Client: The target is the sulfurtransferase TusC from a Gammaproteobacteria bacterium, with this sequence: MTKSVLFTVREKPGILANETIDAVLVSGIMEQPTSVVFLDDGVYQLVCDLETINIKDTKMKWSALPTYGVEQVYALQDSLRERTIDSSQLPDWVKPIDLSELQRQLHSAHFVISD

The starting minibinder is: GTYDVTGRPRTVPGTLLARGISPRPEATEDLLLTRQDDPDDPNLFIFRLYLVDKATGEPRLVSEKRVPKN

Here is the predicted structure of the unmutated complex.
Amino acid sequence: MTKSVLFTVREKPGILANETIDAVLVSGIMEQPTSVVFLDDGVYQLVCDLETINIKDTKMKWSALPTYGVEQVYALQDSLRERTIDSSQLPDWVKPIDLSELQRQLHSAHFVISD
Amino acid sequence: GTYDVTGRPRTVPGTLLARGISPRPEATEDLLLTRQDDPDDPNLFIFRLYLVDKATGEPRLVSEKRVPKN
């Protein structure tokens, strides 16, 4: 039995973000159709260049998502714009989406997991 | 099990990784995802996926995998 799971990630880089990425990776390992949307301060996890071990580890974990079958990874365009992040700064496996598409995904998922 | 500071008992083994809520108002179940150190093999985690009846709180195990920690 499989159920689609959408993770919404709002936490800035840090310890809590690491716990969320572990859950996302496990959802992929458990073969659930898994999508991730970064929004609000969560978008910093995709572009953060801080050299601390915890922040660097988080970015490396996110880059592993496609290997674990989590290929539907998005960032909310409004959140990027509000933070002056150009979409070209995103990893190539992350797709910017608008609010309308986020709302569509939130309503179509079987389960939503918020950080 | 153990109790948190509010006195709520834990109802499934292991550490809660995530709880999924259905956006559908007619949905009867939540999703739980857990991790446990394998008591029989210290090199393995046990990941479990449960569907939990929202009215009764009763968990139903629907998937379980043993995964190397490294």
């Amino acid at each position: 039995m499989t159920k689609s799971v959408l993770f919404t990630v709002r936490e800035k880089p840090g310890i809590l973000a690491n716990e969320t990425i572990d859950a996302v990776l496990v959802s992929g390992i458990m073969e659930q159709p898994t999508s991730v949307v970064f929004l609000d301060d969560g978008v910093y996890q995709l572009v953060c260049d801080l050299e601390t071990i915890n922040i660097k580890d988080t970015k490396m974990k996110w880059s592993a998502l496609p290997t674990y079958g989590v290929e539907q990874v998005y960032a909310l365009q409004d959140s990027l714009r509000e933070r002056t992040i150009d979409s070209s700064q995103l990893p190539d496996w992350v797709k910017p989406i608008d609010l309308s598409e986020l709302q569509r995904q939130l309503h179509s998922a079987h389960f939503v997991i918020s950080d | 099990g153990t109790y948190d500071v509010t006195g709520r008992p834990r109802t499934v083994p292991g550490t809660l990784l995530a709880r999924g809520i259905s956006p559908r108002p007619e949905a009867t179940e939540d999703l739980l995802l857990t991790r446990q150190d394998d008591p029989d093999d210290p090199n393995l985690f046990i990941f479990r996926l449960y569907l939990v009846d929202k009215a009764t709180g009763e968990p139903r195990l629907v998937s379980e995998k043993r995964v190397p920690k490294n």

Consultant: All structures and binding outcomes here are computed predictions, not assay results.

Client: In the binder, asparagine in place of Phe47 and threonine in place of Leu49 would impair recognition of the target. True?

Consultant: Not true; predicted recognition improves, and this design becomes the reference. Phe47 rests against target Val26, whereas Asn47 reaches Met30 too. Thr49 keeps the leucine's contact with target Met30 but gives up Gln32. Smaller side chains may let the sheet settle against the target helix, since binder Leu17, Leu33 and Arg35 gain contacts there, though neither substitution can be credited alone.

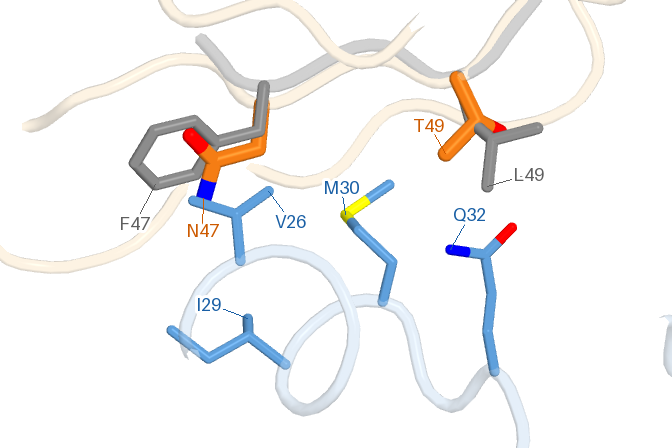
Asparagine in place of Phe47 and threonine in place of Leu49, old side chains gray and new orange, with target Val26, Ile29, Met30 and Gln32 in blue. In every panel, a dashed line is a polar contact in that particular model; the text follows the consensus of the predictions, so the two can differ.

Client: True or false: valine in place of Pro23 with serine in place of Glu29 would outperform the reference.

Consultant: False, it is predicted to underperform badly. Pro23 touches target His107 and Ala109; valine shifts to His110 and Val112, making a backbone hydrogen bond with the histidine. Binder position 29 grazes target Phe111 either way. Binder Thr49 loses target Met30, but the contacts hardly explain so large a drop.

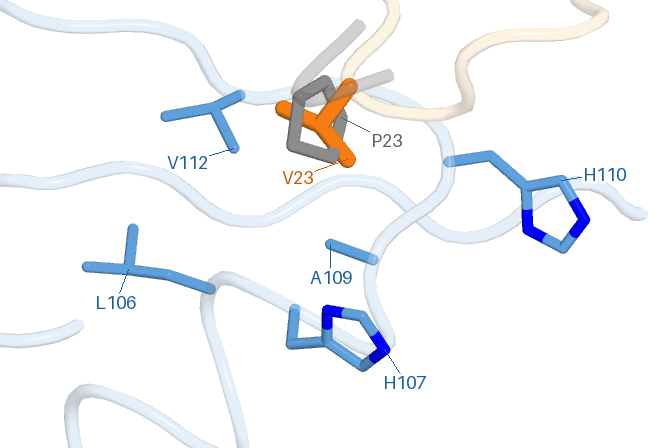
Valine in place of Pro23, near target His107, Ala109, His110 and Val112.

Client: Can alanine in place of Leu17 with proline in place of Leu33 out-bind the reference?

Consultant: No, it falls far short in the prediction, with no reliable bound arrangement. In the reference, Leu17 covers target Ala23 and Val26, and Leu33 meets target Ser27. Alanine offers less nonpolar surface, and proline, lacking a backbone amide hydrogen, may disrupt its strand.

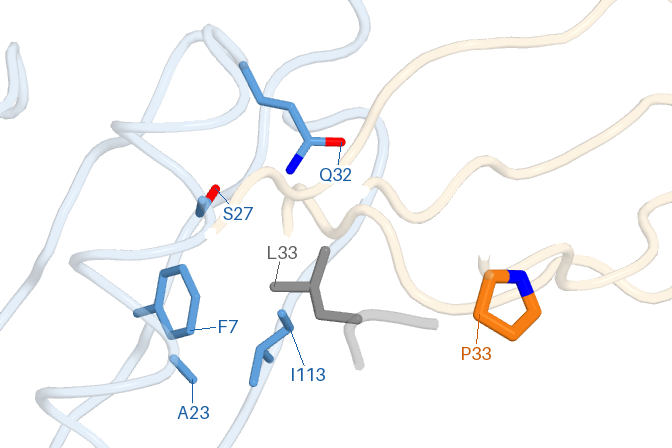
Proline in place of Leu33, overlaid on the reference pose near target Ala23, Ser27 and Gln32.

Client: Phenylalanine in place of Arg19 and alanine in place of Leu31 would impair recognition. True?

Consultant: True, predicted recognition suffers severely, and the binder's placement becomes uncertain. Arg19 only skims target Val112 and Ile113, but Leu31 lies against target Phe111. Shortening the leucine plausibly removes useful hydrophobic packing, although the new phenylalanine could also contribute.

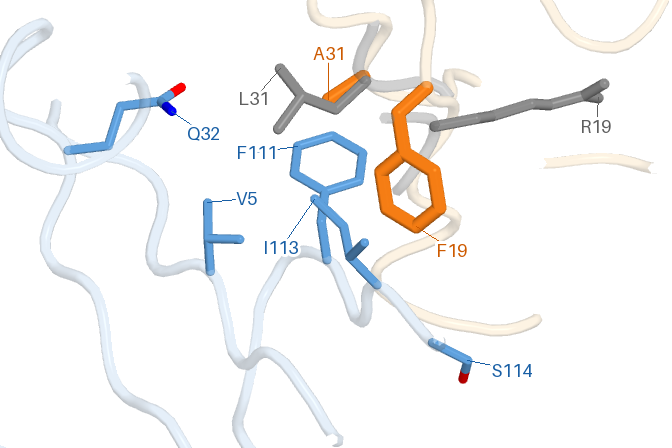
Phenylalanine in place of Arg19 and alanine in place of Leu31, overlaid on the reference pose near target Val5, Phe111 and Ile113.

Client: True or false: tyrosine in place of Gly20 with methionine in place of Leu33 would outperform the reference.

Consultant: False, it is expected to do far worse, and no dependable complex emerges. Gly20 sits beside the target strand from Phe111 to Ile113, where a ring may not fit. Methionine also replaces the branched side chain at target Ser27 with a more flexible one.

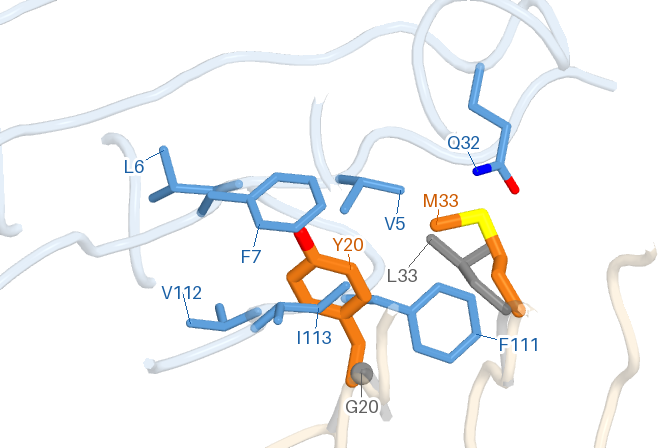
Tyrosine in place of Gly20 and methionine in place of Leu33, overlaid on the reference pose near target Gln32, Phe111, Val112 and Ile113.

Client: Can phenylalanine in place of Leu33 with alanine in place of Glu64 out-bind the reference?

Consultant: No, its predicted binding falls far short. The ring keeps target Ser27 and adds Gln32 and Ile113, while binder position 64 still only brushes target Met30. However, binder Arg35 loses target Asp22 and binder Thr49 loses Met30, so the added bulk may displace neighbouring parts of the sheet.

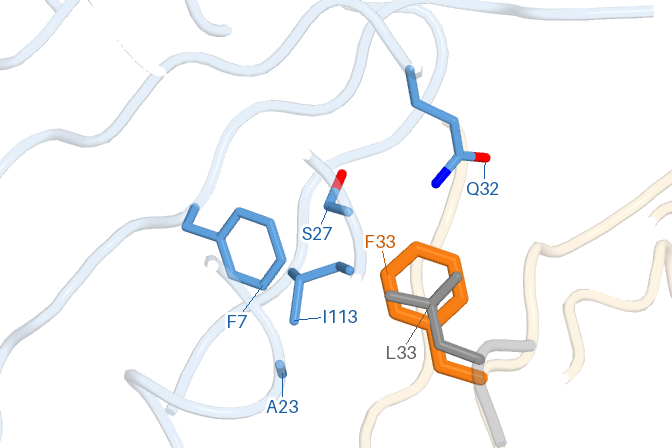
Phenylalanine in place of Leu33, near target Ser27, Gln32 and Ile113.

Client: Phenylalanine in place of Arg19 and lysine in place of Glu29 would impair recognition. True?

Consultant: True, modelled recognition is greatly impaired, leaving no trustworthy pose. Both original residues merely graze the target strand around Phe111 to Ile113, so their contacts explain little. Both designs with Phe19 fare badly, which casts suspicion on it without isolating it.

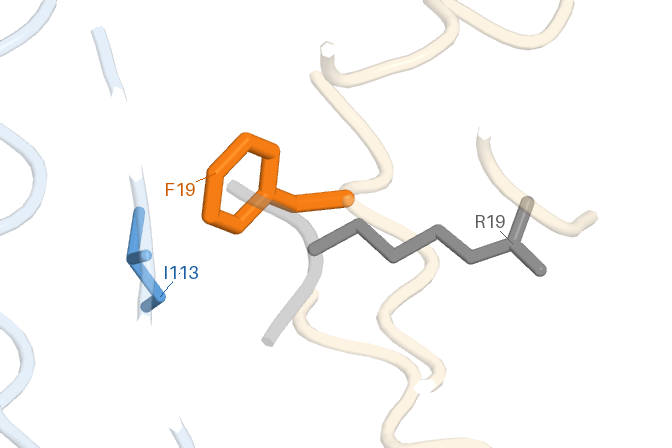
Phenylalanine in place of Arg19, overlaid on the reference pose near target Ile113.

Client: True or false: aspartate in place of both Pro13 and Ser63 would outperform the reference.

Consultant: True, it is predicted to outperform it and becomes the reference, retaining Asn47 and Thr49. Ser63 scarcely reaches target Met30, whereas Asp63 sits against it. Binder position 13 makes no lasting contact either way, yet nearby Arg8 gains target Asp115, and binder Pro9 gains target Thr20 and Ala23. Replacing the proline may let that segment reposition, outweighing contacts lost by binder Leu17 and Thr49, but the two substitutions' effects cannot be separated.

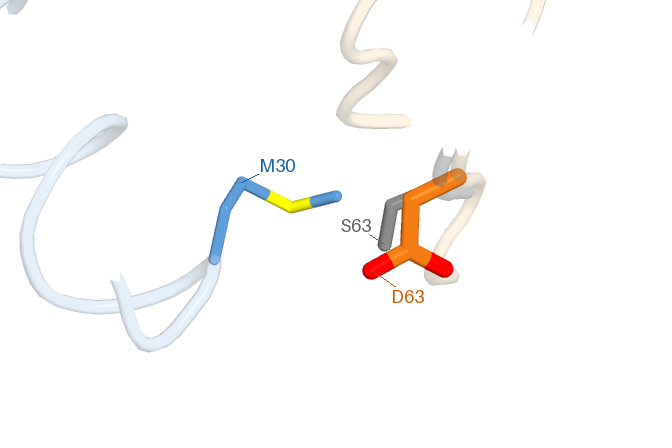
Aspartate in place of Ser63, beside target Met30.

Client: Can serine in place of Gly20 with threonine in place of Asp63 out-bind the reference?

Consultant: No, it is computed to fall far short. Ser20 presses on target Phe111, which glycine only skims, and Thr63 keeps target Met30. But binder Arg8 and Pro9 lose their newly gained contacts, suggesting that even a small side chain at position 20 might shift the fit.

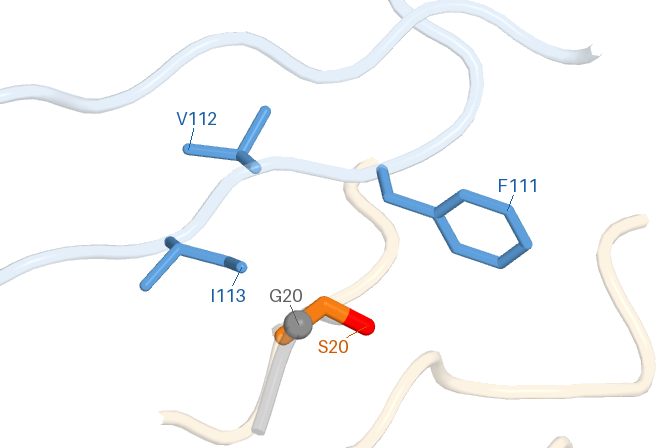
Serine in place of Gly20, near target Phe111, Val112 and Ile113.

Client: Asparagine in place of Leu33 and tryptophan in place of Asn47 would impair recognition. True?

Consultant: True, predicted recognition is impaired. Asn33 trades target Ser27 for Val26 and a hydrogen bond to Gln32. Trp47 keeps target Val26 and exchanges Met30 for Leu25 and Ile29. Binder Leu16 and Ala18 lose contacts, perhaps the price of accommodating the large ring.

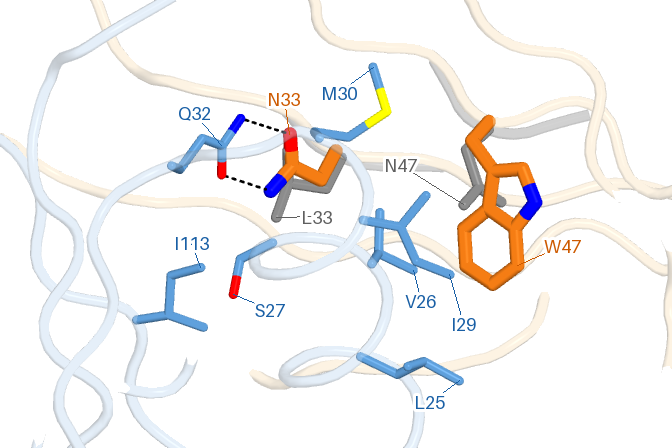
Asparagine in place of Leu33 and tryptophan in place of Asn47, near target Leu25, Val26, Ile29 and Gln32.

Client: True or false: lysine in place of Ile21 with leucine in place of Asn47 would outperform the reference.

Consultant: False, it is expected to underperform. Lys21 preserves the backbone hydrogen bond with target Val112, and Leu47 adds target Ile29 to Val26 and Met30. Yet binder Arg8 and Pro9 lose contacts again, which may outweigh the extra hydrophobic packing.

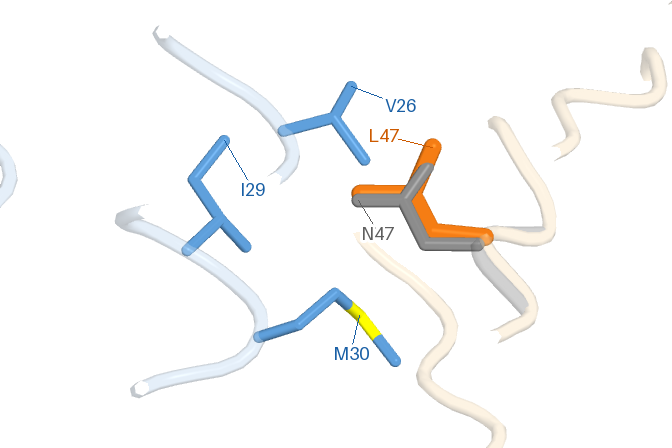
Leucine in place of Asn47, near target Val26, Ile29 and Met30.

Client: Can tryptophan in place of both Asp30 and Asn47 out-bind the reference?

Consultant: No, the prediction puts it far behind, without a credible docking position. Asp30 hardly reaches target Phe111, while Asn47 fits against target Val26 and Met30. Crowding at that helix is plausible, though either tryptophan could be responsible.

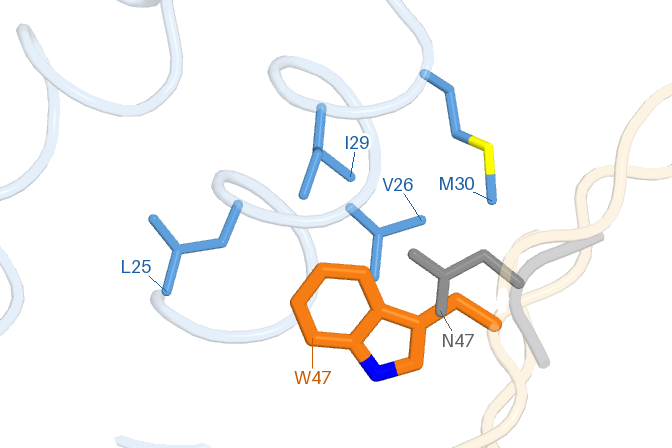
Tryptophan in place of Asn47, near target Leu25, Val26, Ile29 and Met30.

Client: Aspartate in place of both Glu29 and Arg35 would impair recognition. True?

Consultant: True, computed recognition drops sharply, and the pose is unresolved. Glu29 is peripheral, but Arg35 lies against target Val26 and forms a salt bridge with target Asp22. Aspartate there would put like charges together, a likely penalty.

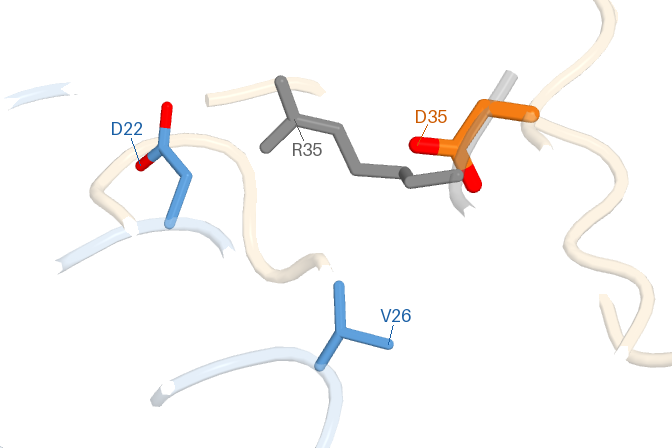
Aspartate in place of Arg35, overlaid on the reference pose near target Asp22 and Val26.

Client: True or false: serine in place of both Arg10 and Leu33 would outperform the reference.

Consultant: False, it is predicted to underperform by a wide margin. Ser10 loses the arginine's faint contact with target Glu19, and Ser33 leaves target Ser27, only brushing Val26. Serine may underfill the leucine's space, and binder Arg8 and Pro9 also lose contacts.

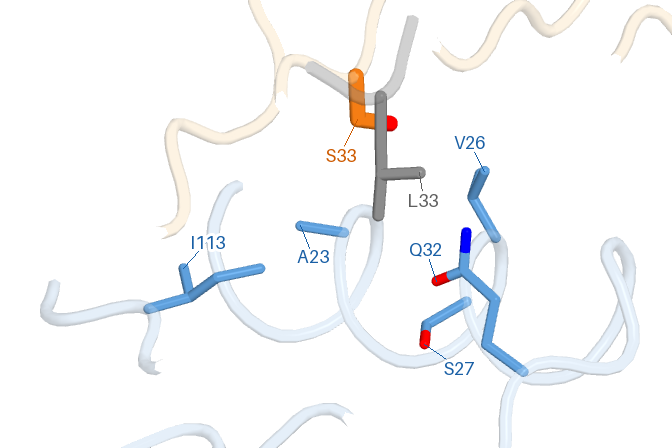
Serine in place of Leu33, near target Val26, Ser27 and Gln32.

Client: Can aspartate in place of Ala18 with leucine in place of Lys65 out-bind the reference?

Consultant: No, modelled binding falls far short, with no convincing placement. Ala18 nestles against target Ile113, a nonpolar neighbour probably unsuited to a charge. Lys65 touches target Met30, hydrogen-bonds to the backbone of target Ile29 and forms a salt bridge with target Glu31. A leucine side chain can supply neither polar interaction.

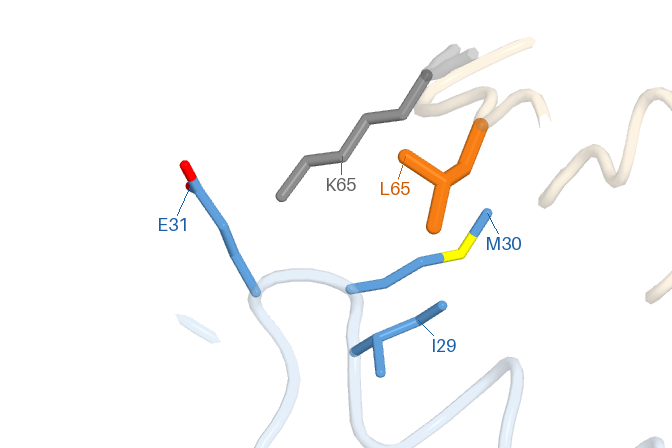
Leucine in place of Lys65, near target Ile29, Met30 and Glu31.

Client: Asparagine in place of Asp30 and tyrosine in place of Asn70 would impair recognition. True?

Consultant: Not true; predicted recognition stays about steady, and the reference is kept. Binder position 30 still grazes target Phe111. Asn70 barely reaches target Tyr68, whereas Tyr70 lies on target Leu25 and Ile29. Added packing at the chain's end seems to bring little net benefit.

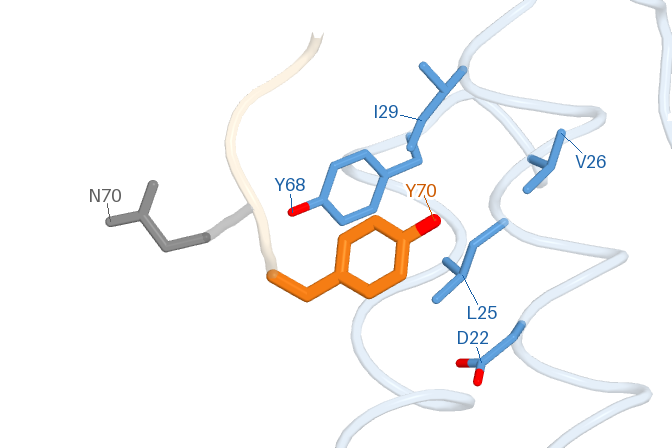
Tyrosine in place of Asn70, near target Leu25, Ile29 and Tyr68.

Client: True or false: leucine in place of both Arg8 and Ile21 would outperform the reference.

Consultant: False, it is expected to do much worse. Leu21 keeps the backbone bond with target Val112. Leu8, however, loses the arginine's salt bridge to target Glu11 and its contacts with target Leu16 and Asp115, and binder Pro9 loses its packing too. That acidic patch probably favors a long, positive side chain.

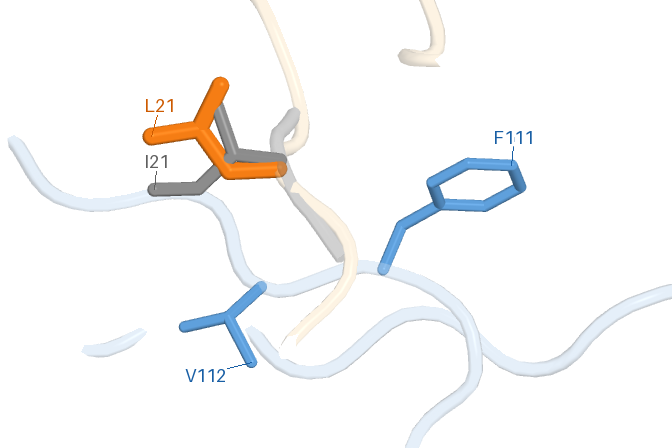
Leucine in place of Ile21, near target Phe111 and Val112.

Client: Can histidine in place of Gly7 with tyrosine in place of Arg10 out-bind the reference?

Consultant: No, it falls short in the prediction. Gly7 and Arg10 lightly touch target Ser114 and Glu19, respectively, and neither replacement holds a contact. Binder Lys65 also loses its hydrogen bond to target Ile29, which these local changes do not readily explain.

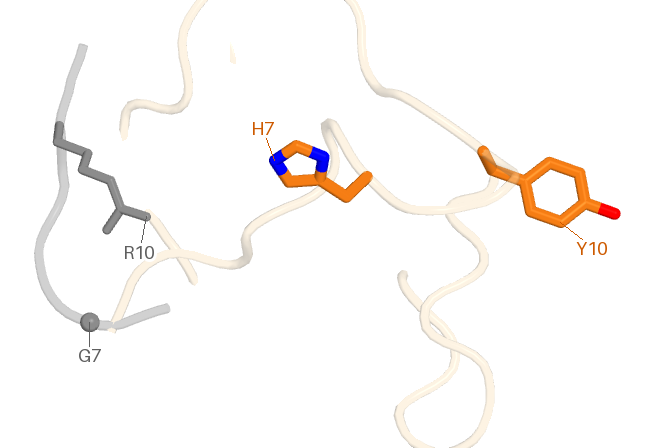
Histidine in place of Gly7 and tyrosine in place of Arg10, with the old binder overlaid on the new pose and no target residue close enough to draw.

Client: Which design is best overall?

Consultant: The one with aspartate in place of Pro13 and Ser63, asparagine in place of Phe47 and threonine in place of Leu49. Its predicted binding is far better than the starting design's, and its interface is modelled with confidence. Its sequence is: GTYDVTGRPRTVDGTLLARGISPRPEATEDLLLTRQDDPDDPNLFINRTYLVDKATGEPRLVDEKRVPKN

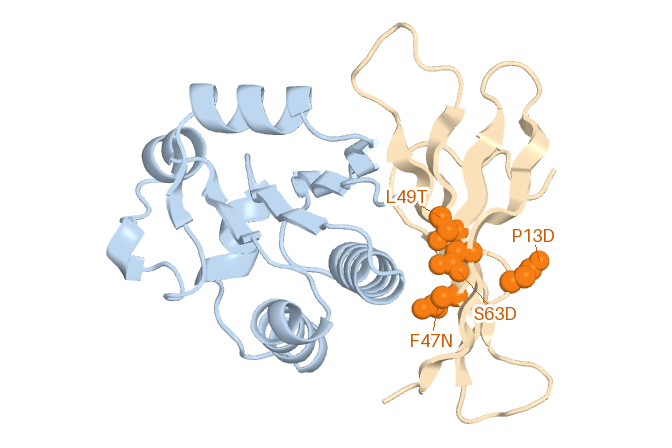
The whole final complex, target pale blue and binder pale orange, with side chains that differ from the start as orange spheres.

Client: What does this target want from a binder?

Consultant: Along the target's strand, the predictions favor a backbone hydrogen bond from binder Ile21 to Val112, with nonpolar support from binder Leu31 and Leu51 on Phe111 and binder Ala18 on Ile113. Against the target helix, they favor the binder's aliphatic Pro9, Leu16, Leu33 and Val67, its Thr11 hydrogen-bonded to target Glu19, and its compact, polar Asn47, Thr49 and Asp63 around target Met30. They also favor positive charges at binder Arg8, Arg35 and Lys65, paired with target Glu11, Asp22 and Glu31, respectively.

Because the substitutions come in pairs, single-position rules remain inferences. Still, the predictions argue against removing those charges, enlarging binder Gly20, replacing its Leu33, shortening its Leu31, or putting phenylalanine at its position 19 or bulky hydrophobic residues at 47. They favor preserving the contacts of binder Arg8 and Pro9 over adding packing elsewhere.